Student: The target is a DUF3303 domain-containing protein. Its sequence is: MWTHSNQEAVMKFLVKWSINEEQWLPVLKVFSSMTPEQRADTGDNVKLIGRWHETASKTGVAIMETTDLAALDRYLNQWNPLMKVEVAPVLDDEETAALAKGVLADHNH

The starting minibinder has 87 residues: SVKLILPHPGFDMDALREVHRLVKSAEPKSPKEAAKILEEAVREEVAKRGLTLRNMKVIPAEDKKTYFVMAEIDGKGVMLMLNLDEN

Folding the sequences together gives this model.
């Protein structure tokens, strides 16, 4: 029996940022003053999967999920006055494996 | 107390002290209420000075006394700090 999911597909994004020297300590002061809940709060319809900081280079990366790219953009715009932000769509292992199977099937006529 | 952590020349200490005074006089009953009033006060003061405000976020600190404001004023990233328990 086939049933359709009523959930929209969740897209994953790699978010990279860098902070210049003038803004570094101010941003660090804010971050250290937040609660864990505040640091995890990426607004409506955006979920923080993981965030890693490279403090020596004043950069970092995060994986975020959303069904609504505008929601991700609204969240990132709260921070982008203080840092350079780059965003790219990414796939996890399962999504990549499924894509690969389709590509290989097409090549096997 | 107040501080212009990352300042904009058009939003000076007089502007920040006026925002501080207004929020304190409102006697907010929670960090969320204080943040909402603070956001409105910053918008009003920026508008009064003929500046353009974008992408503002107010962050109540863990100590529940300190509030950070991050925003873009006339294309420049700014950061303000206010302590609502002190003058």
């Amino acid at each position: 029996m086939w049933t359709h999911s009523n959930q929209e597909a969740v897209m994953k994004f790699l978010v990279k940022w860098s902070i210049n020297e003038e803004q570094w300590l101010p941003v660090l002061k804010v971050f250290s003053s937040m609660t864990p809940e505040q640091r995890a709060d990426t607004g409506d319809n955006v979920k923080l999967i993981g965030r890693w900081h490279e403090t020596a280079s004043k950069t970092g990366v995060a994986i975020m999920e959303t069904t609504d790219l505008a929601a991700l953009d609204r969240y990132l715009n709260q921070w982008n006055p203080l840092m350079k932000v780059e965003v790219a769509p990414v796939l996890d292992d399962e999504e990549t494996a499924a894509l690969a199977k389709g590509v290989l099937a097409d090549h096997n006529h | 107390s107040v501080k212009l952590i990352l300042p904009h020349p058009g939003f000076d200490m007089d502007a920040l002290r006026e925002v501080h005074r207004l929020v304190k006089s409102a006697e907010p009953k929670s960090p969320k209420e204080a943040a909402k009033i603070l956001e409105e006060a910053v918008r009003e003061e920026v508008a009064k000075r003929g500046l353009t405000l974008r992408n503002m976020k107010v962050i109540p600190a863990e100590d529940k006394k300190t509030y950070f404001v991050m925003a873009e004023i006339d294309g420049k990233g700014v950061m303000l700090m206010l302590n609502l328990d002190e003058n």

Where does it sit?

Tutor: It lies against helices and loops spanning target residues Glu22 to Gln38 and Asn77 to Leu82. All structures and binding outcomes here are computed predictions, not laboratory measurements. Each variant is compared with the template, the best design so far.

Student: What does P60H do?

Tutor: Predicted binding is weaker. Binder Pro60, on strand 2, hydrogen-bonds through its backbone to target Gln38. The histidine variant cannot be placed reliably, so the cause is unclear.

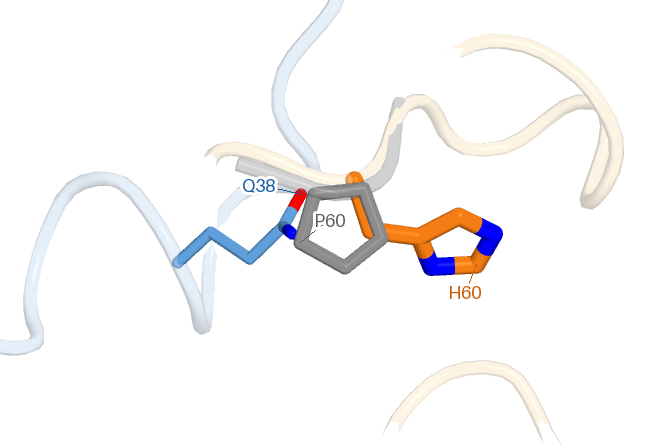
P60H overlaid on the template's pose near target Gln38, with the old side chain gray, the new one orange and target residues blue. Here and below, any dashes link polar atoms that lie close in one sampled model; the description keeps to bonds found in a majority of the models.

Student: And M70L?

Tutor: It is predicted to destabilize the complex greatly. Binder Met70, on strand 3, rests against target Trp79 and Leu82. The new pose is uncertain, but branched leucine may fit this hydrophobic patch less well than flexible methionine.

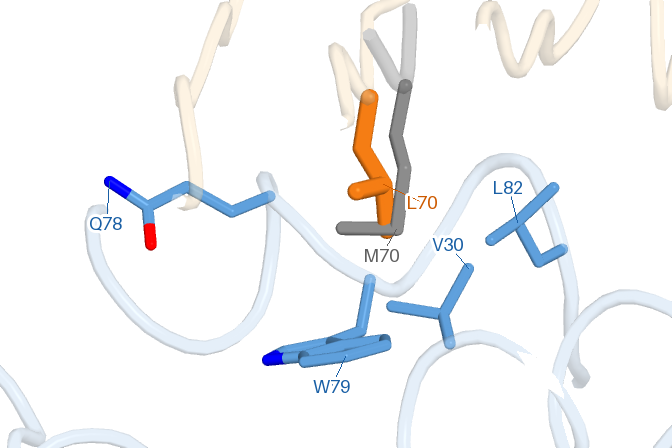
M70L beside target Val30, Gln78, Trp79 and Leu82.

Student: What about K57G?

Tutor: Predicted binding is much weaker. Binder Lys57 lies along target Gln78 and hydrogen-bonds to it. Glycine removes that side chain and may loosen strand 2, though no dependable pose emerges.

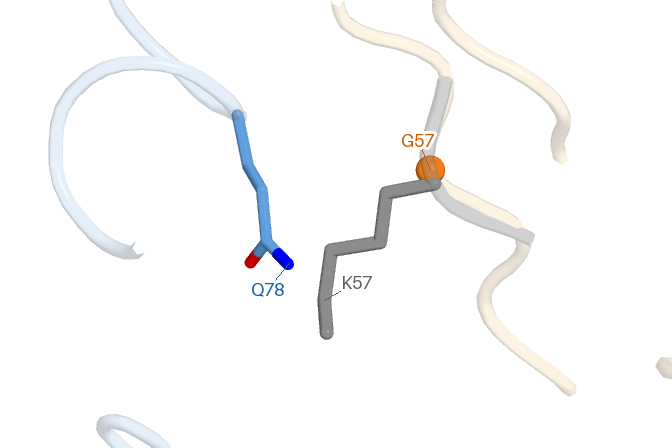
K57G overlaid on the template's pose near target Gln78.

Student: How does I5L fare?

Tutor: Predicted binding is stronger, and this becomes the template. Either side chain in this binder loop touches target Pro26 and Lys29. Elsewhere, binder Met79 gains target Val27 and Leu82, while binder Leu6 loses target Pro26. Leucine's shape may let the neighboring hydrophobic surfaces settle together.

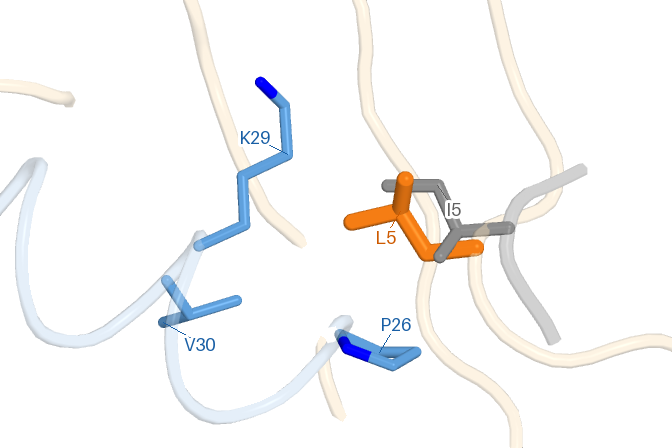
I5L beside target Pro26, Lys29 and Val30.

Student: And A61V + M81E?

Tutor: The pair is predicted to stabilize the complex, so both edits are kept. On strand 4, binder Met81 simply touches target Lys29, whereas Glu81 forms a salt bridge with it. Binder position 61 only grazes target Ser33 either way.

Binder Leu6 regains target Pro26, but binder Leu5 leaves target Lys29, binder Lys3 approaches that like charge, and binder Glu62 loses its backbone hydrogen bond with target Ser33. The salt bridge plausibly helps, though neither edit is isolated.

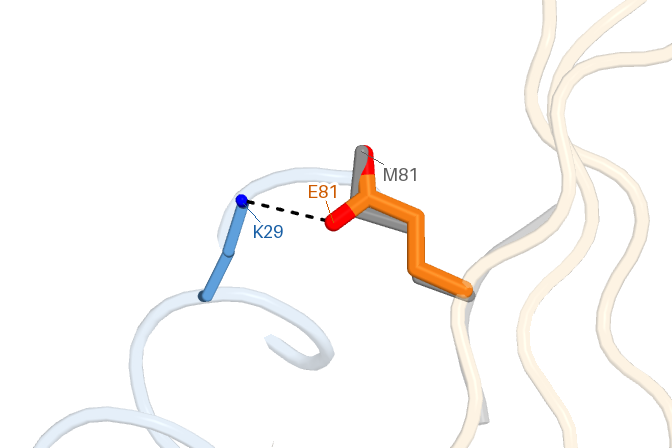
M81E beside target Lys29.

Student: What happens with L6K + I59L?

Tutor: Predicted binding is far weaker. In the template, binder Leu6 reaches from a loop to target Glu22, Gln23 and Pro26, and binder Ile59 meets target Met34. Added charge or altered branching could spoil this packing, but the pose is too uncertain to tell.

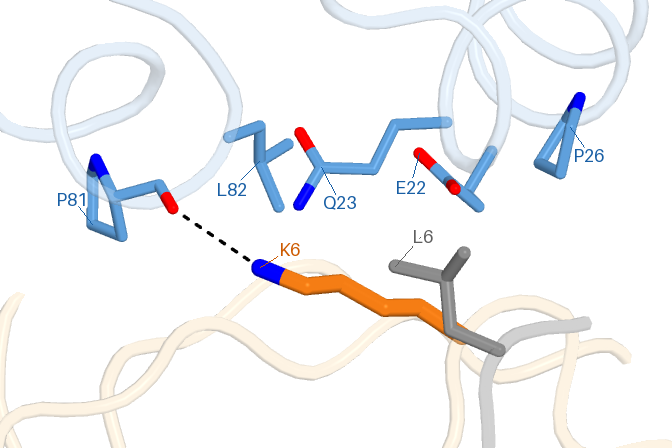
L6K among target Glu22, Gln23, Pro26, Pro81 and Leu82.

Student: And K76R?

Tutor: Predicted binding is about the same, so the template stays. Neither positive side chain makes lasting contact with the target from this spot on strand 4.

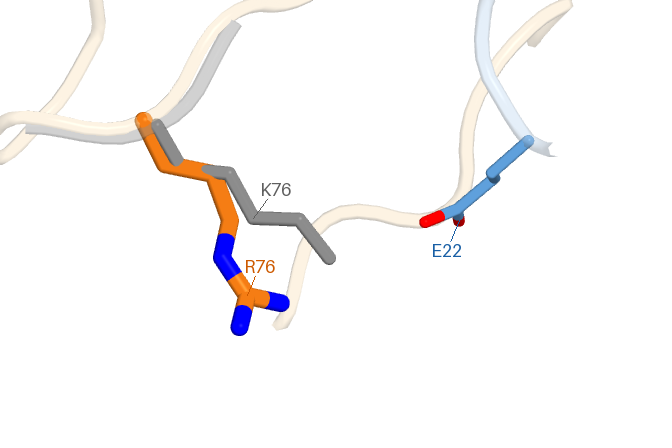
K76R with target Glu22.

Student: What about L5A + E62D?

Tutor: Together they are predicted to destabilize the complex. Binder position 5 still touches target Pro26, and position 62 still touches target Thr35. The shorter side chains may bury less surface, but their effects cannot be separated.

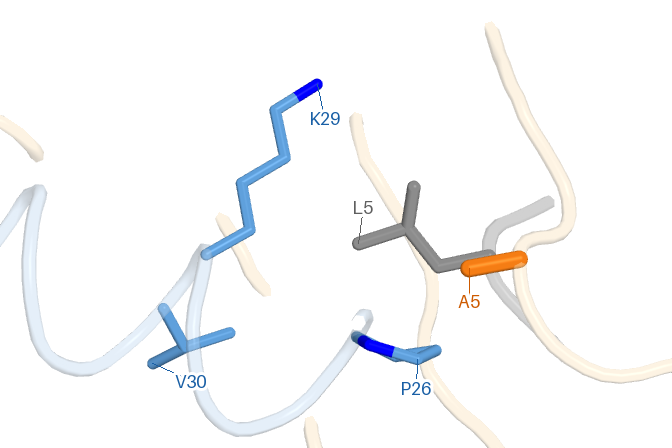
L5A beside target Pro26, Lys29 and Val30.

Student: How does K57M compare?

Tutor: Its predicted binding is weaker. Methionine keeps lysine's contact with target Gln78, while binder Leu6 loses target Pro26. A long side chain alone seems insufficient, so lysine's charged tip may matter, although it makes no hydrogen bond to the target in this template.

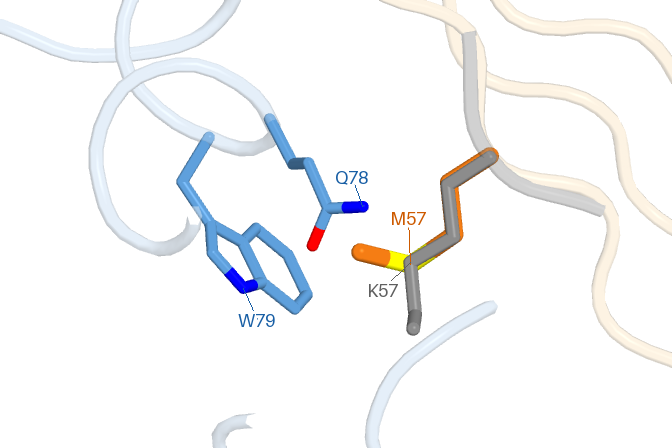
K57M beside target Gln78 and Trp79.

Student: And L6E + F68I?

Tutor: This is predicted to destabilize the complex severely, and the binder shifts. Binder Glu6 leaves leucine's patch for target Pro81. On strand 3, binder Phe68 covers target Val30 and Ser33, whereas Ile68 meets target Lys29 and Val30. Binder Asn55 and Lys57 also lose target Asn77 and Gln78, respectively. Repulsion from target Glu22 or loss of the aromatic ring could contribute.

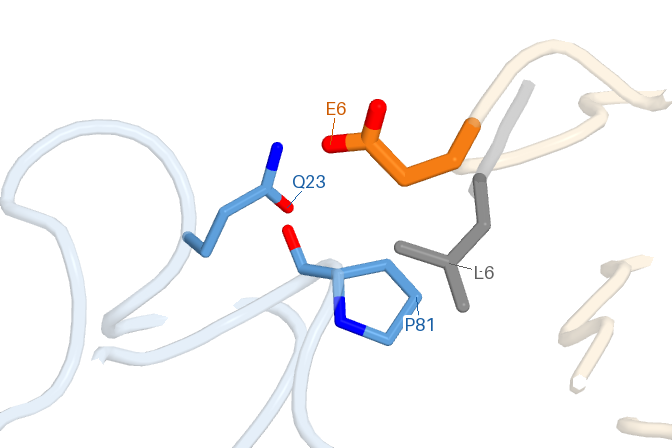
L6E with target Gln23 and Pro81, the old binder overlaid on the new pose.

Student: What does M79I do?

Tutor: Predicted binding is stronger, and the edit joins the template. From strand 4, binder Ile79 touches target Pro26, Val27, Val30 and Leu82, just as methionine does. These contacts do not explain the gain, but isoleucine is less flexible and favors strands, which may steady the packing.

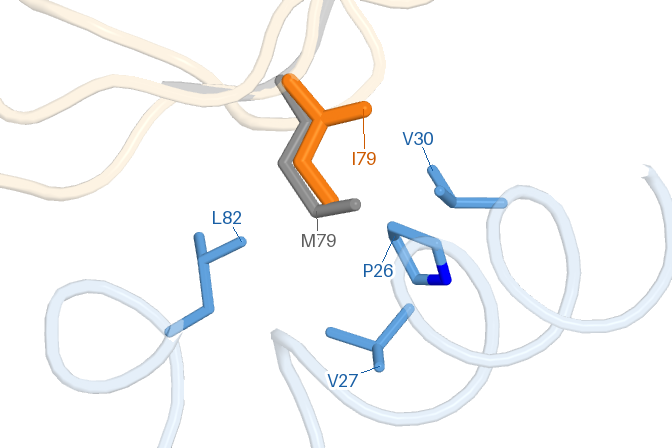
M79I among target Pro26, Val27, Val30 and Leu82.

Student: And K3W?

Tutor: Predicted binding hardly changes, so Lys3 stays on binder strand 1. Tryptophan removes the like charge near target Lys29 but finds no consistent contact, suggesting that the repulsion costs little.

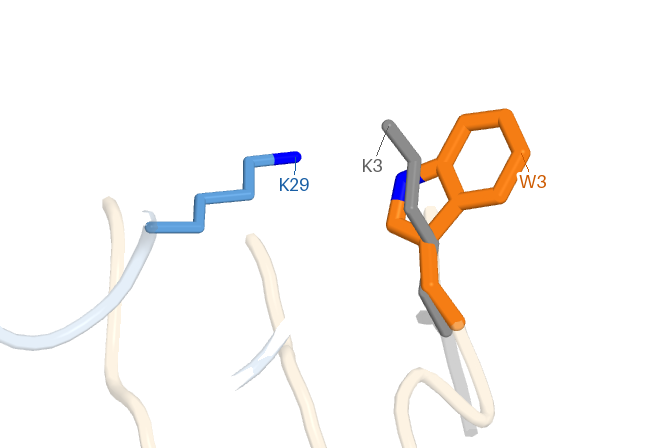
K3W with target Lys29.

Student: What about P60V?

Tutor: Predicted binding is essentially level, and the template stands. Valine preserves the hydrogen bond to target Gln38, while binder Val61 sits more fully against target Ser33. That bond uses the binder's backbone, which may be why proline is replaceable, though histidine does not suit.

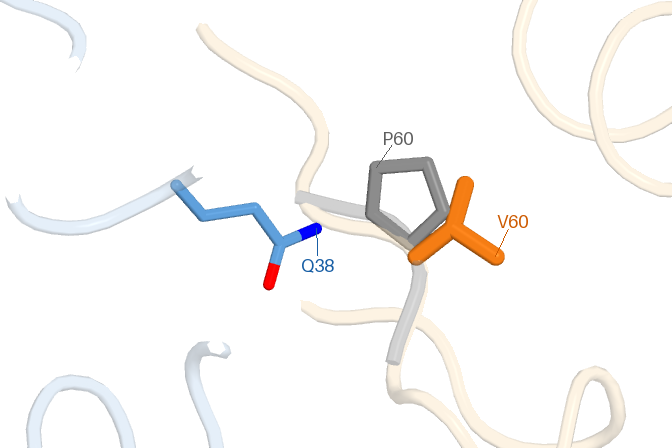
P60V beside target Gln38.

Student: How does F68Y fare?

Tutor: It leaves predicted binding about the same and is not kept. Binder Phe68 touches target Lys29, Val30 and Ser33 in this template. Tyrosine retains the latter two with a similar ring, and its hydroxyl brings no evident benefit.

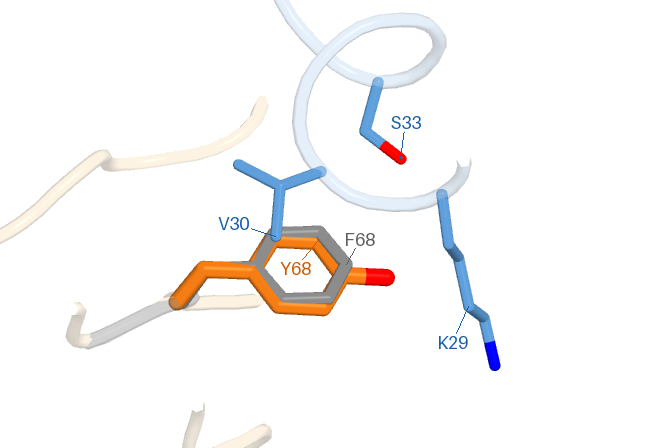
F68Y beside target Lys29, Val30 and Ser33.

Student: And F68D?

Tutor: Predicted binding is weaker. Aspartate keeps only target Val30, and binder Leu5 trades target Pro26 for Lys29. A small, charged group probably covers this surface poorly, and it forms no salt bridge with target Lys29.

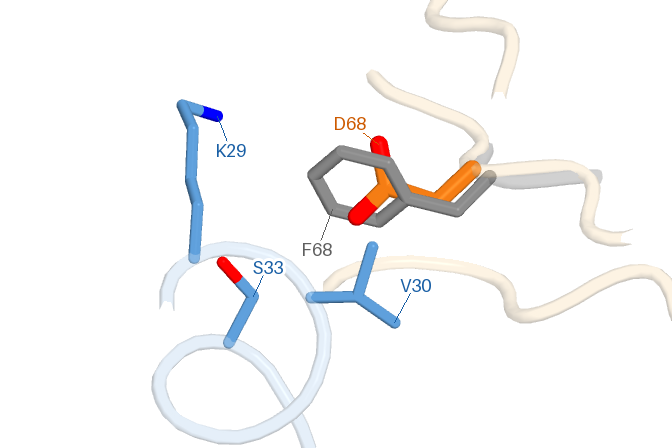
F68D beside target Lys29, Val30 and Ser33.

Student: What happens with K57N + E72R?

Tutor: The combination is predicted to destabilize the complex. Binder Asn57 keeps contact with target Gln78 and adds a hydrogen bond. On strand 3, binder Arg72 touches target Pro81, as glutamate does, and hydrogen-bonds to the backbone of target Asn80. These gains leave the result unexplained, though new hydrogen bonds often just replace bonds to water.

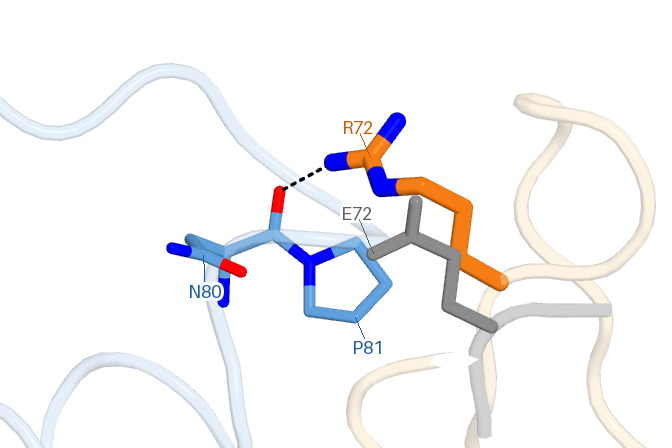
E72R beside target Asn80 and Pro81.

Student: And L6I + F68W?

Tutor: Predicted binding comes out weaker. Binder Ile6 retains target Glu22, Gln23 and Pro26. Binder Trp68 still touches target Lys29 and Val30 and now hydrogen-bonds to target Ser33. With the same partners present, the changed branching or the larger ring may fit less comfortably.

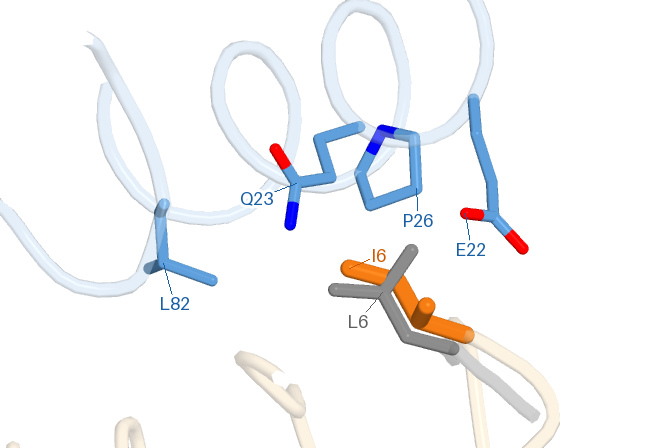
L6I among target Glu22, Gln23, Pro26 and Leu82.

Student: What about I59S + G77A?

Tutor: Predicted binding is much weaker. Binder Ser59, on strand 2, only brushes target Met34, where isoleucine nestles. Binder Ala77, on strand 4, presses against target Pro81 and Leu82, which glycine scarcely reaches, and binder Ile79 loses target Val30. Lost hydrophobic packing, a methyl group wedging the surfaces apart, or both could be responsible.

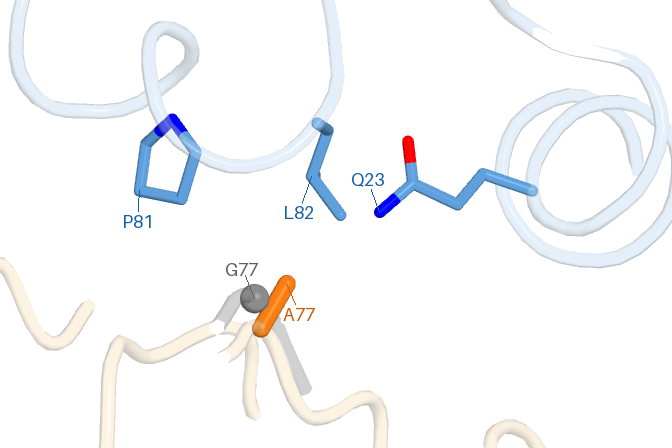
G77A beside target Gln23, Pro81 and Leu82.

Student: And E62N?

Tutor: Predicted binding is effectively unchanged, so the template stays. Both side chains reach target Thr35 from a binder loop, suggesting that this contact needs no negative charge.

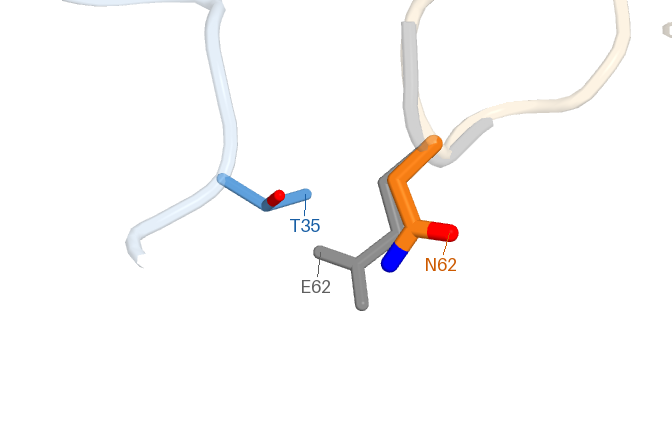
E62N beside target Thr35.

Student: Which design is best overall?

Tutor: The one carrying I5L + A61V + M79I + M81E, with far stronger predicted binding than the start and a confidently modelled interface. Its sequence is: SVKLLLPHPGFDMDALREVHRLVKSAEPKSPKEAAKILEEAVREEVAKRGLTLRNMKVIPVEDKKTYFVMAEIDGKGVILELNLDEN

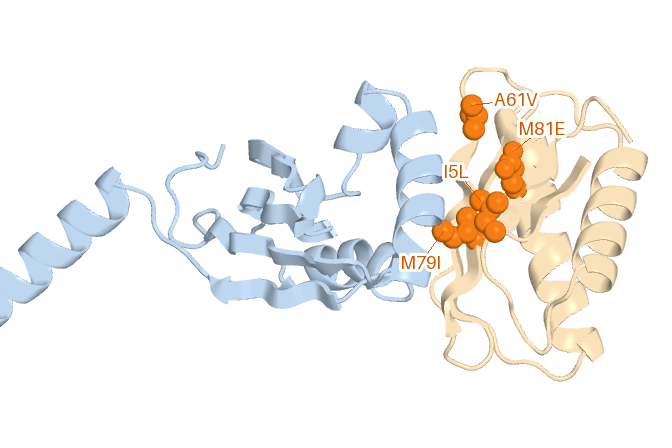
The final complex, with the target pale blue, the binder pale orange and side chains that differ from the start as orange spheres.

Student: What does this target want from a binder?

Tutor: The predictions favor closely fitted hydrophobic side chains: binder Ile79 against target Pro26, Val27, Val30 and Leu82, binder Met70 against target Trp79 and Leu82, and binder Leu5 against target Pro26. They also favor phenylalanine or tyrosine at binder position 68, over target Val30, and binder Lys57 beside target Gln78.

Paired edits give less direct support for binder Leu6 near target Gln23, binder Ile59 on target Met34, and binder Glu81 opposite target Lys29. Binder positions 3, 62 and 76 appear more tolerant.

The predictions argue against histidine at binder position 60, leucine at 70, aspartate at 68, and glycine or methionine at 57. Preserving shape appears to matter more than adding hydrogen bonds.